# Reshaping a nanobody against a PilZ domain protein

The starting design is a nanobody modelled against the strands and loops of a PilZ domain-containing protein from Hyphomicrobiales.

Target: MARVKPPQERRREERQRTRLRSGKIVNLDGRFVVECQFIDIAPHGAKIRVREALYMPERFWLFDDHYARALLARLAWRKGREFGVEFIIDPTVIPLDEERLAHLAGKYYSL

Starting nanobody: QVQLAETGGGLVQPGGARTLSCAASESIDSFILMGWYRQAPGKPRELVAEINIGGKKSYGDSLKGRFTISRDNAANTVNLQMNNLAPEDTALYYCNALRRRGIIITEYWGQGTQVTVSS

Computed backbone of the complex, before any changes:
């Protein structure tokens, strides 16, 4: 027998996951810069938002709390507190030391 | 300390071609990203082309598909082939390389080589 899922429950879960997807911007020298939120993410880039207008480096680590991974990114465009970023290197090509990543993971997405 | 040395700059006529080379003092396989940037007087530095350790190439938006980046492992160089050059391509061209150690990425720049497209 086929099961029917409630549409409101599915939309609520998807909306919650989107709202809670956080990240961190880290300089190439390893220093933390600022937290961000992913507005959307695609295989080759993302749109992110930060809480305050600040100078963004042209290239940086973008730590994705959801997957506990660091993405090497380039700033592609800026509109206020929203930024378009491009991923410079496929994450599967450069594995990061999992021990070093643990301190960057947020409580919500810690595995 | 890594050294990057650019060669191949100079004067060129419009419509001409030129190859820039960047020689590294260490194996180019040790860099996660190598590429070329350029800066014209009074303008910000901009990406021209880059090639990552996985072989993926990326190009600046303003180049109209006229430039090609490549690795030459035998020569230990990263090369920029520039075709159909125009006066707007006049700039100082810099080699750039990134080396990774854990989460620390060290950035290296060459001194730059001038390309001048005269009408």
């Amino acid at each position: 027998m086929a099961r029917v899922k409630p549409p409101q429950e599915r939309r609520r879960e998807e909306r919650q996951r989107t709202r809670l997807r956080s990240g961190k911007i880290v300089n190439l020298d390893g220093r933390f810069v600022v937290e961000c939120q992913f507005i959307d993410i695609a295989p080759h880039g993302a749109k992110i938002r930060v809480r305050e207008a600040l100078y963004m480096p042209e290239r940086f680590w973008l730590f994705d709390d959801h997957y506990a991974r660091a993405l090497l990114a380039r700033l592609a465009w800026r509109k206020g507190r929203e930024f378009g970023v491009e991923f410079i290197i496929d994450p599967t090509v450069i594995p990061l030391d999992e021990e070093r990543l643990a301190h960057l993971a947020g409580k919500y997405y810690s595995l | 300390q890594v050294q990057l040395a650019e060669t191949g700059g100079g004067l060129v006529q419009p419509g001409g071609a030129r190859t820039l080379s960047c020689a590294a003092s260490e194996s180019i396989d040790s860099f996660i990203l190598m590429g070329w940037y350029r800066q014209a007087p009074g303008k910000p530095r901009e990406l021209v082309a880059e090639i990552n350790i996985g072989g993926k190439k990326s190009y600046g938006d303003s180049l109209k598909g006229r430039f090609t980046i490549s690795r030459d492992n035998a020569a230990n160089t990263v090369n920029l082939q520039m075709n159909n050059l125009a006066p707007e391509d006049t700039a100082l061209y810099y080699c750039n390389a990134l080396r990774r150690r854990g989460i620390i990425i060290t950035e290296y720049w060459g001194q730059g080589t001038q390309v001048t497209v005269s009408s």

Numbering runs sequentially along each chain, not by an antibody scheme. The binder's CDR1 and CDR2 rest near target Ile88 and Ile89, while CDR3 lies along target Leu28 to Gly30 and Trp61. Binder Glu50 and Glu107 form salt bridges with target Arg74 and Arg59, respectively.

All structures and outcomes here come from computation, not from experiment. Each variant is built on, and compared with, the best design so far: the incumbent.

## The three CDR loops

Where does the variant with I53T, I103Q and I104V land relative to the starting design?

Prediction: far below it. Originally, binder Ile53 grazes target Val93, while in CDR3, Ile103 and Ile104 lie against target Gly30 and Asp29. The variant has no reliable pose, so contacts cannot show which mutation is responsible.

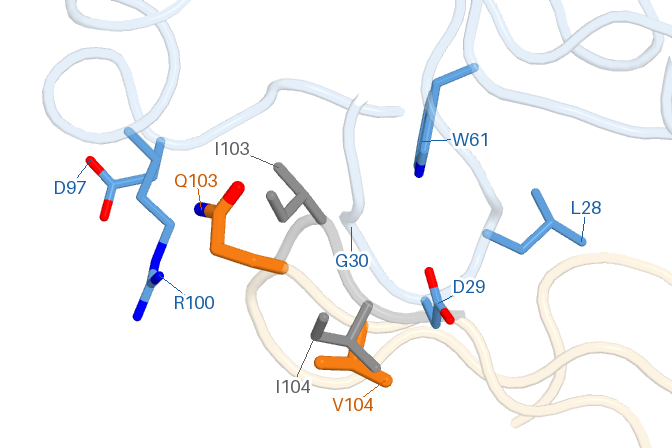
I103Q and I104V overlaid on the earlier pose near target Asp29, Gly30 and Trp61, with old side chains gray, new ones orange and target residues blue. Here and below, any dashes link polar atoms that lie close in one sampled model; the text counts only contacts that most of the models share.

Would G54E make the binder better?

Prediction: probably, yes, and it becomes the incumbent. Glycine at this CDR2 position only brushes target Val93. Glutamate reaches target Asp90, packing against it and hydrogen bonding to its backbone. That reach apparently outweighs both the nearby like charge and the lost contact between binder Ile32 and target Ile94.

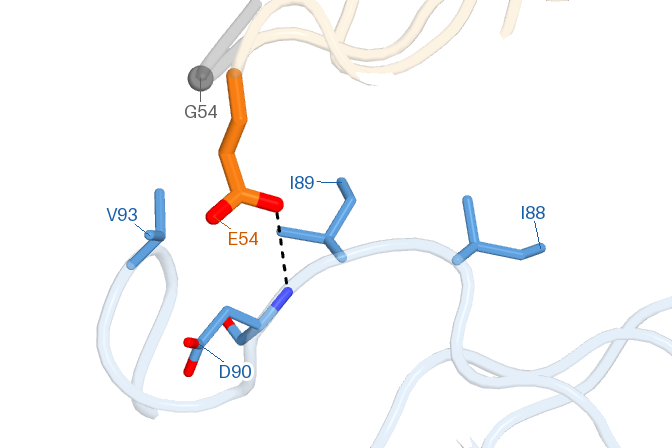
G54E beside target Ile89, Asp90 and Val93.

Are I32Y and I104N tolerated without loss of predicted affinity?

Prediction: no, the loss is large. In the incumbent, CDR1's Ile32 packs against target Ile89, and binder Ile104 against target Asp29. Both replacements are more polar and might disturb that packing, but the variant yields no dependable pose to inspect.

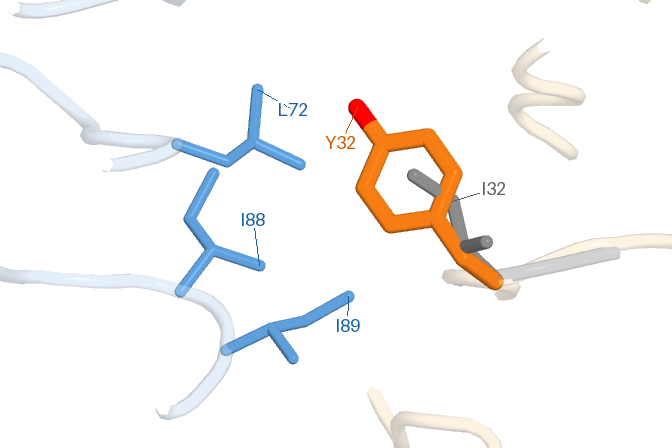
I32Y overlaid on the earlier pose near target Leu72, Ile88 and Ile89.

What do I53T and G102S do to the interaction?

Prediction: nothing notable, so the incumbent stays. Binder position 53 has no consistent target contact with either side chain, and CDR3's Ser102, like the glycine, merely skims target Trp61. Binder Tyr37 gains a hydrogen bond to target Arg74, while binder Asn52 loses one to the backbone of target Ile88. This suggests that I53T was not the main problem in the first variant.

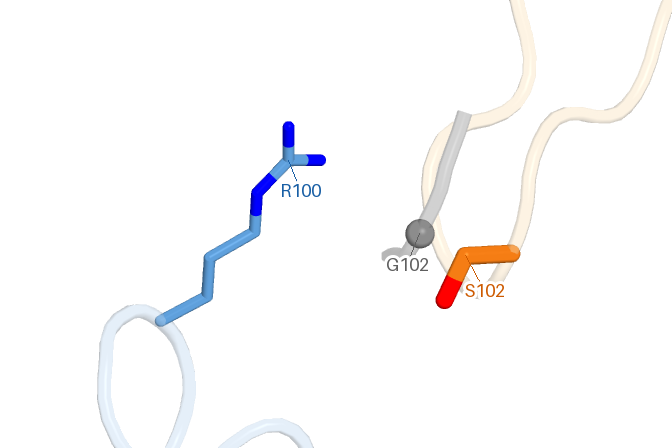
G102S near target Arg100.

Where does E54H land relative to the incumbent?

Prediction: below it. Histidine hardly reaches target Asp90, giving up the glutamate's packing and backbone hydrogen bond. Those contacts seem to matter more here than relieving the repulsion between two acids.

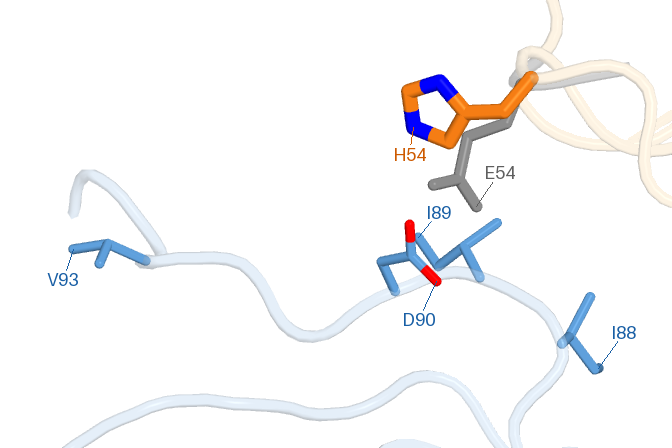
E54H beside target Ile89, Asp90 and Val93.

## CDR3 and the surface around Trp61

Would I53K with I103F improve the binder?

Prediction: probably not; it looks worse. Binder Lys53 finds no stable partner. Binder Ile103 packs against target Gly30 and Leu96, with its backbone hydrogen bonded to target Trp61. Phenylalanine keeps that bond but leaves Gly30, touching target Trp61, Phe63, Ile94, Leu96 and Arg100. Binder Asn52 also loses its hydrogen bond, though the framework gains polar contacts. Broader contact is evidently no guarantee, and the two mutations cannot be separated.

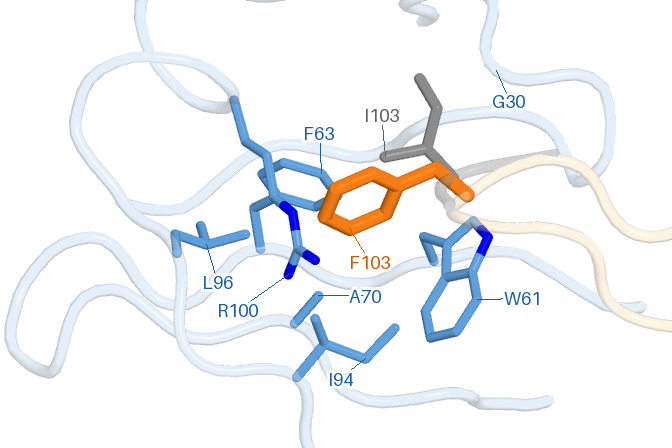
I103F among target Gly30, Trp61, Phe63, Ile94, Leu96 and Arg100.

Can the binder take I103P and keep its predicted affinity?

Prediction: no, it falls sharply. Proline has no backbone NH to donate, and the hydrogen bond to target Trp61 disappears. The residue now touches target Asp97 instead of Gly30 and Leu96, and binder Arg100 comes off Trp61 too. The loop probably needs a backbone arrangement that proline cannot supply.

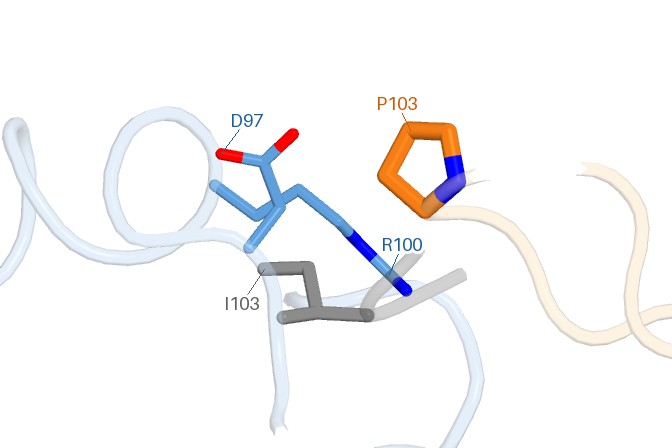
I103P near target Asp97 and Arg100, with the old binder overlaid on the new pose.

How do N96Q and I104R affect the interaction?

Prediction: they loosen it. In CDR3, Gln96 preserves the asparagine's hydrogen bond to target Arg59. Binder Arg104 might seem a natural partner for target Asp29, but it only grazes that residue and Leu28, forming no salt bridge. Losing the isoleucine's packing is a plausible cost, though N96Q may contribute.

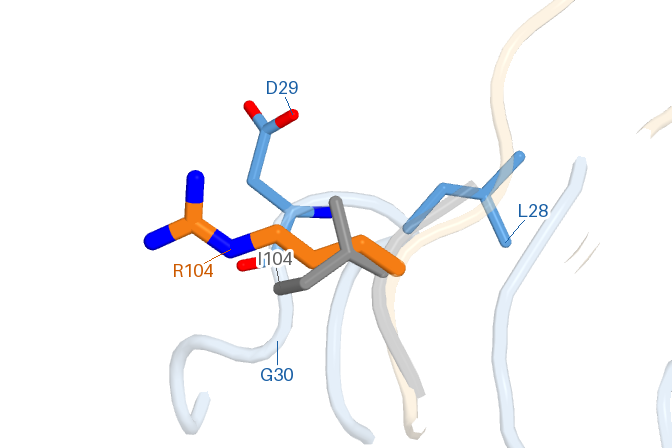
I104R beside target Leu28, Asp29 and Gly30.

Where does I103L rank against the incumbent?

Prediction: below it. Leucine retains the backbone bond to target Trp61 and packs against Trp61, Phe63 and Leu96, but loses target Gly30, as phenylalanine did. Since leucine and isoleucine are isomers, shape probably matters here beyond simple hydrophobicity.

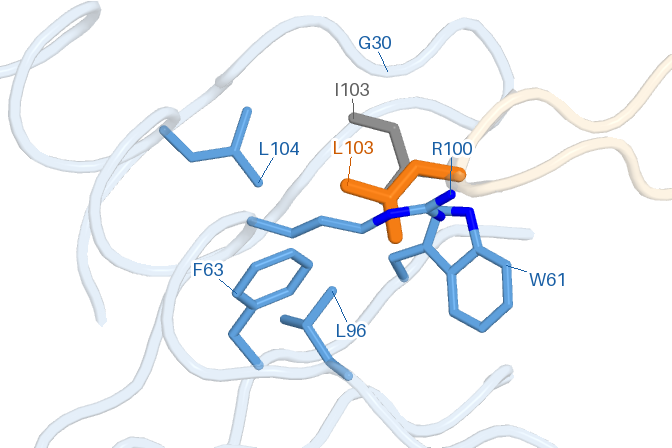
I103L among target Gly30, Trp61, Phe63 and Leu96.

## Salt bridges and the surrounding packing

Would E50I, I53F and R100Y together make a better binder?

Prediction: probably not; it looks far worse, with no trustworthy pose. Isoleucine cannot replace the salt bridge from CDR2's Glu50 to target Arg74. The variant also alters binder Arg100, which packs against target Trp61 and Ile94, and the non-contacting Ile53. The lost charge pair is a suspect, but is not tested alone.

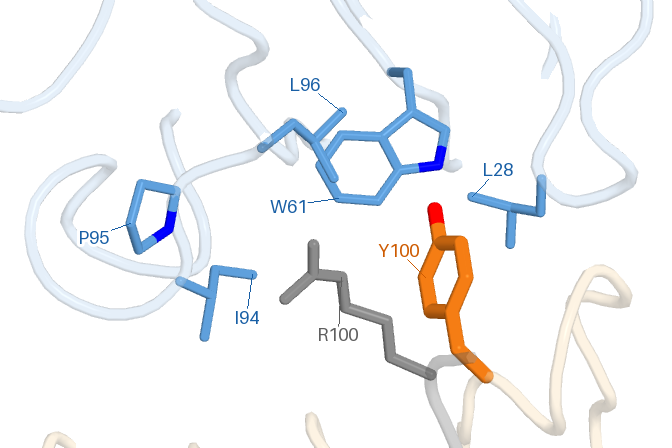
R100Y overlaid on the earlier pose near target Trp61, Ile94 and Leu96.

Does predicted affinity survive R100N, I103F and E107I?

Prediction: no, it drops steeply, and no convincing pose emerges. These CDR3 mutations remove the glutamate that pairs with target Arg59, shorten the side chain lying on target Trp61 and Ile94, and replace the isoleucine against target Gly30. Any of them could contribute.

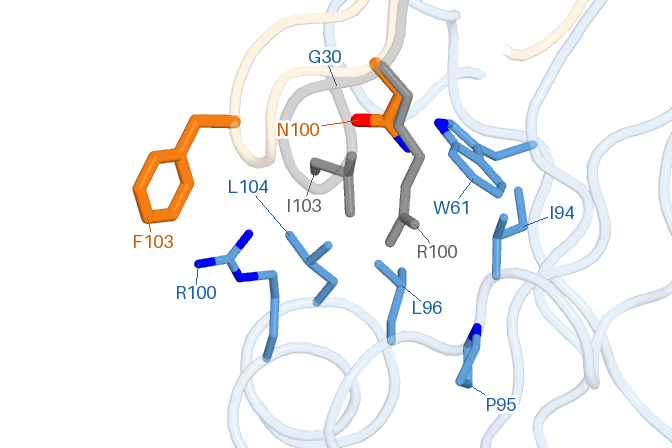
I103F and R100N overlaid on the earlier pose near target Gly30, Trp61, Ile94 and Leu96.

What do E54D, I104L and I105F do to the interaction?

Prediction: they loosen it greatly. The pose shifts, and the shorter binder Asp54 loses hold of target Asp90. Binder Leu104 still touches target Asp29 and adds target Leu104. Binder Phe105 packs against target Trp61 and Leu72, but loses the isoleucine's packing and backbone pairing with target Leu28. The backbone bond from binder Ile103 to Trp61 also goes, suggesting that CDR3 has slipped out of alignment.

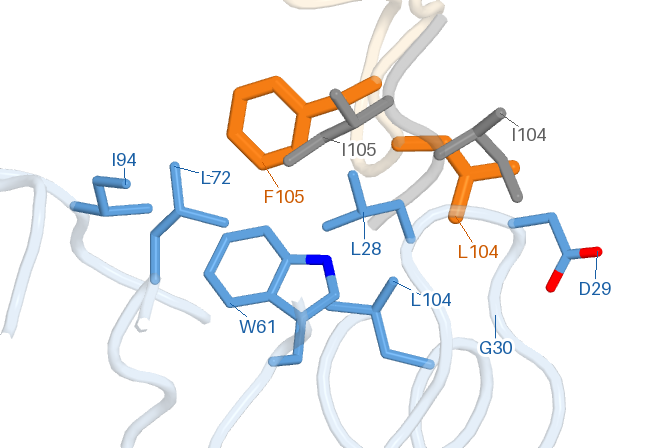
I105F and I104L among target Leu28, Asp29, Trp61, Leu72 and Leu104.

Where does the variant with L33T and L98W land?

Prediction: below the incumbent, and in a different pose. CDR1's Leu33 packs against target Ile88, whereas the smaller threonine makes no lasting contact. In CDR3, Leu98 lies against target Arg59, but tryptophan meets target Arg69 and Leu71 instead. The original seating may suit neither a smaller residue at 33 nor a bulkier one at 98.

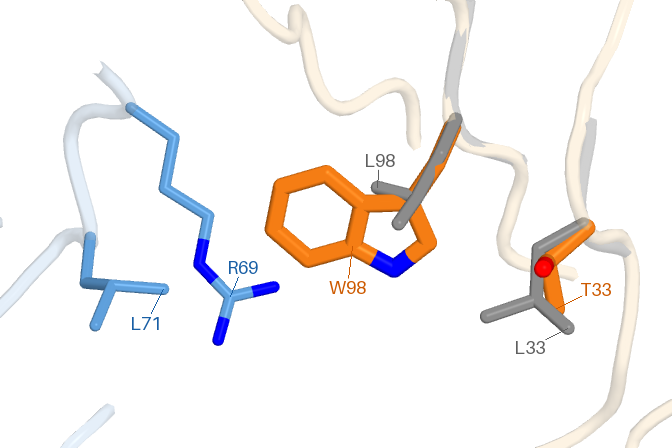
L98W and L33T with target Arg69 and Leu71, the old binder overlaid on the new pose.

## CDR2, CDR3 and the neighboring helix

Would N52T, R100L and R101Y improve the binder?

Prediction: probably, yes, and all three pass into the new incumbent. Binder Leu100 keeps the arginine's packing on target Trp61 and Ile94, without bringing a charge to that hydrophobic patch. Position 101 makes no regular contact before or after. CDR2's Thr52 gives up the asparagine's hydrogen bond to target Ile88 and only brushes Ile88 and Ile89. Elsewhere, binder Tyr37 bonds to target Arg74, and binder Ile103 reaches the helical target His103. No single mutation can claim the gain.

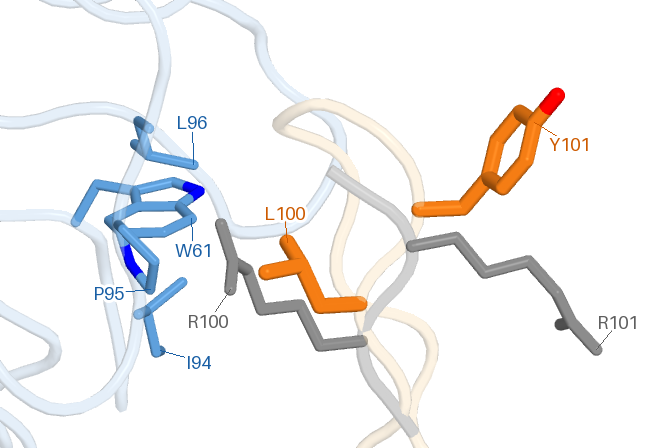
R100L and R101Y near target Trp61, Ile94 and Leu96.

Are T52I and I103Y tolerated without loss of predicted affinity?

Prediction: yes, and it even improves, making this the incumbent. Binder Ile52 packs against target Ile89, a hydrophobic match that threonine scarcely made. Binder Tyr103 keeps the isoleucine's backbone bond to target Trp61 and its packing on target Gly30, Arg100, His103 and Leu104, while adding a hydrogen bond to His103. Both mutations may help, despite binder Leu33 losing contact with target Ile88.

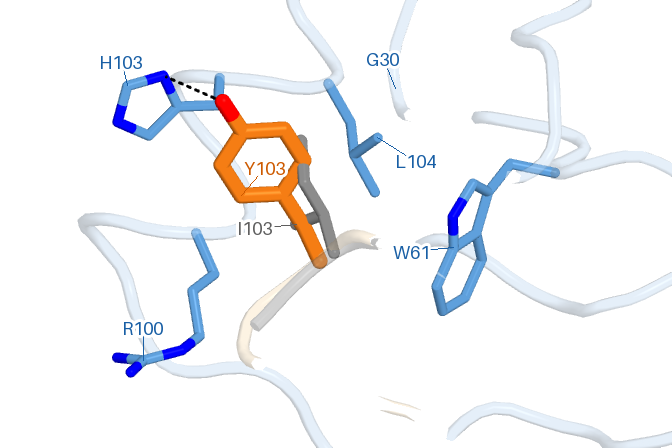
I103Y among target Gly30, Trp61, Arg100, His103 and Leu104.

What does Y103F do to the interaction?

Prediction: it loosens it greatly. Removing just the hydroxyl costs the hydrogen bond to target His103 and the packing on target His103 and Arg100. Contacts with target Gly30, Leu104 and Trp61 remain, and binder Ile105 picks up target Leu72. The hydroxyl therefore appears to hold the ring against the helix.

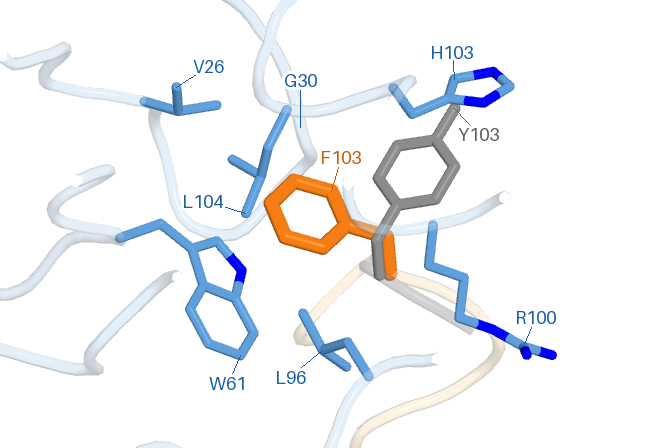
Y103F among target Gly30, Trp61, Arg100, His103 and Leu104.

## What this target wants

The best design overall carries N52I, G54E, R100L, R101Y and I103Y. It is predicted to bind far better than the start, with a confidently modelled interface.

Final nanobody: QVQLAETGGGLVQPGGARTLSCAASESIDSFILMGWYRQAPGKPRELVAEIIIEGKKSYGDSLKGRFTISRDNAANTVNLQMNNLAPEDTALYYCNALRLYGYIITEYWGQGTQVTVSS

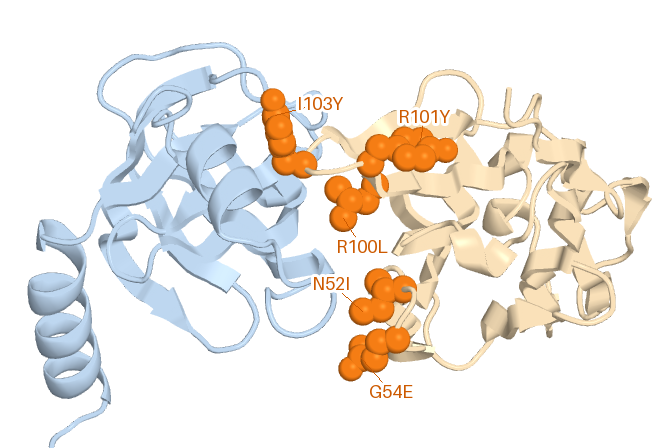
The whole final complex, with the target pale blue, the binder pale orange and side chains that differ from the start as orange spheres.

The predictions favor a CDR3 whose backbone bonds to target Trp61 and Leu28 through binder positions 103 and 105. They favor tyrosine at 103, reaching target His103, with aliphatic neighbors: Leu100 on target Trp61 and Ile94, Ile104 on Asp29, and Ile105 on Leu28 and Trp61. Binder Ile32 and Ile52 cover target Ile89. Glutamate is preferred at binder position 54, although in the final model it rests on target Val93 rather than Asp90.

The final model also retains binder Glu50 opposite target Arg74, and binder Asn96, Leu98 and Glu107 around target Arg59, while framework Arg45 pairs with target Glu58.

The predictions disfavor proline, leucine or phenylalanine at binder position 103, and histidine at 54. Removing the salt-bridging glutamates, adding bulk at 98 or 105, and making 104 polar also look risky, though these were tested only alongside other mutations.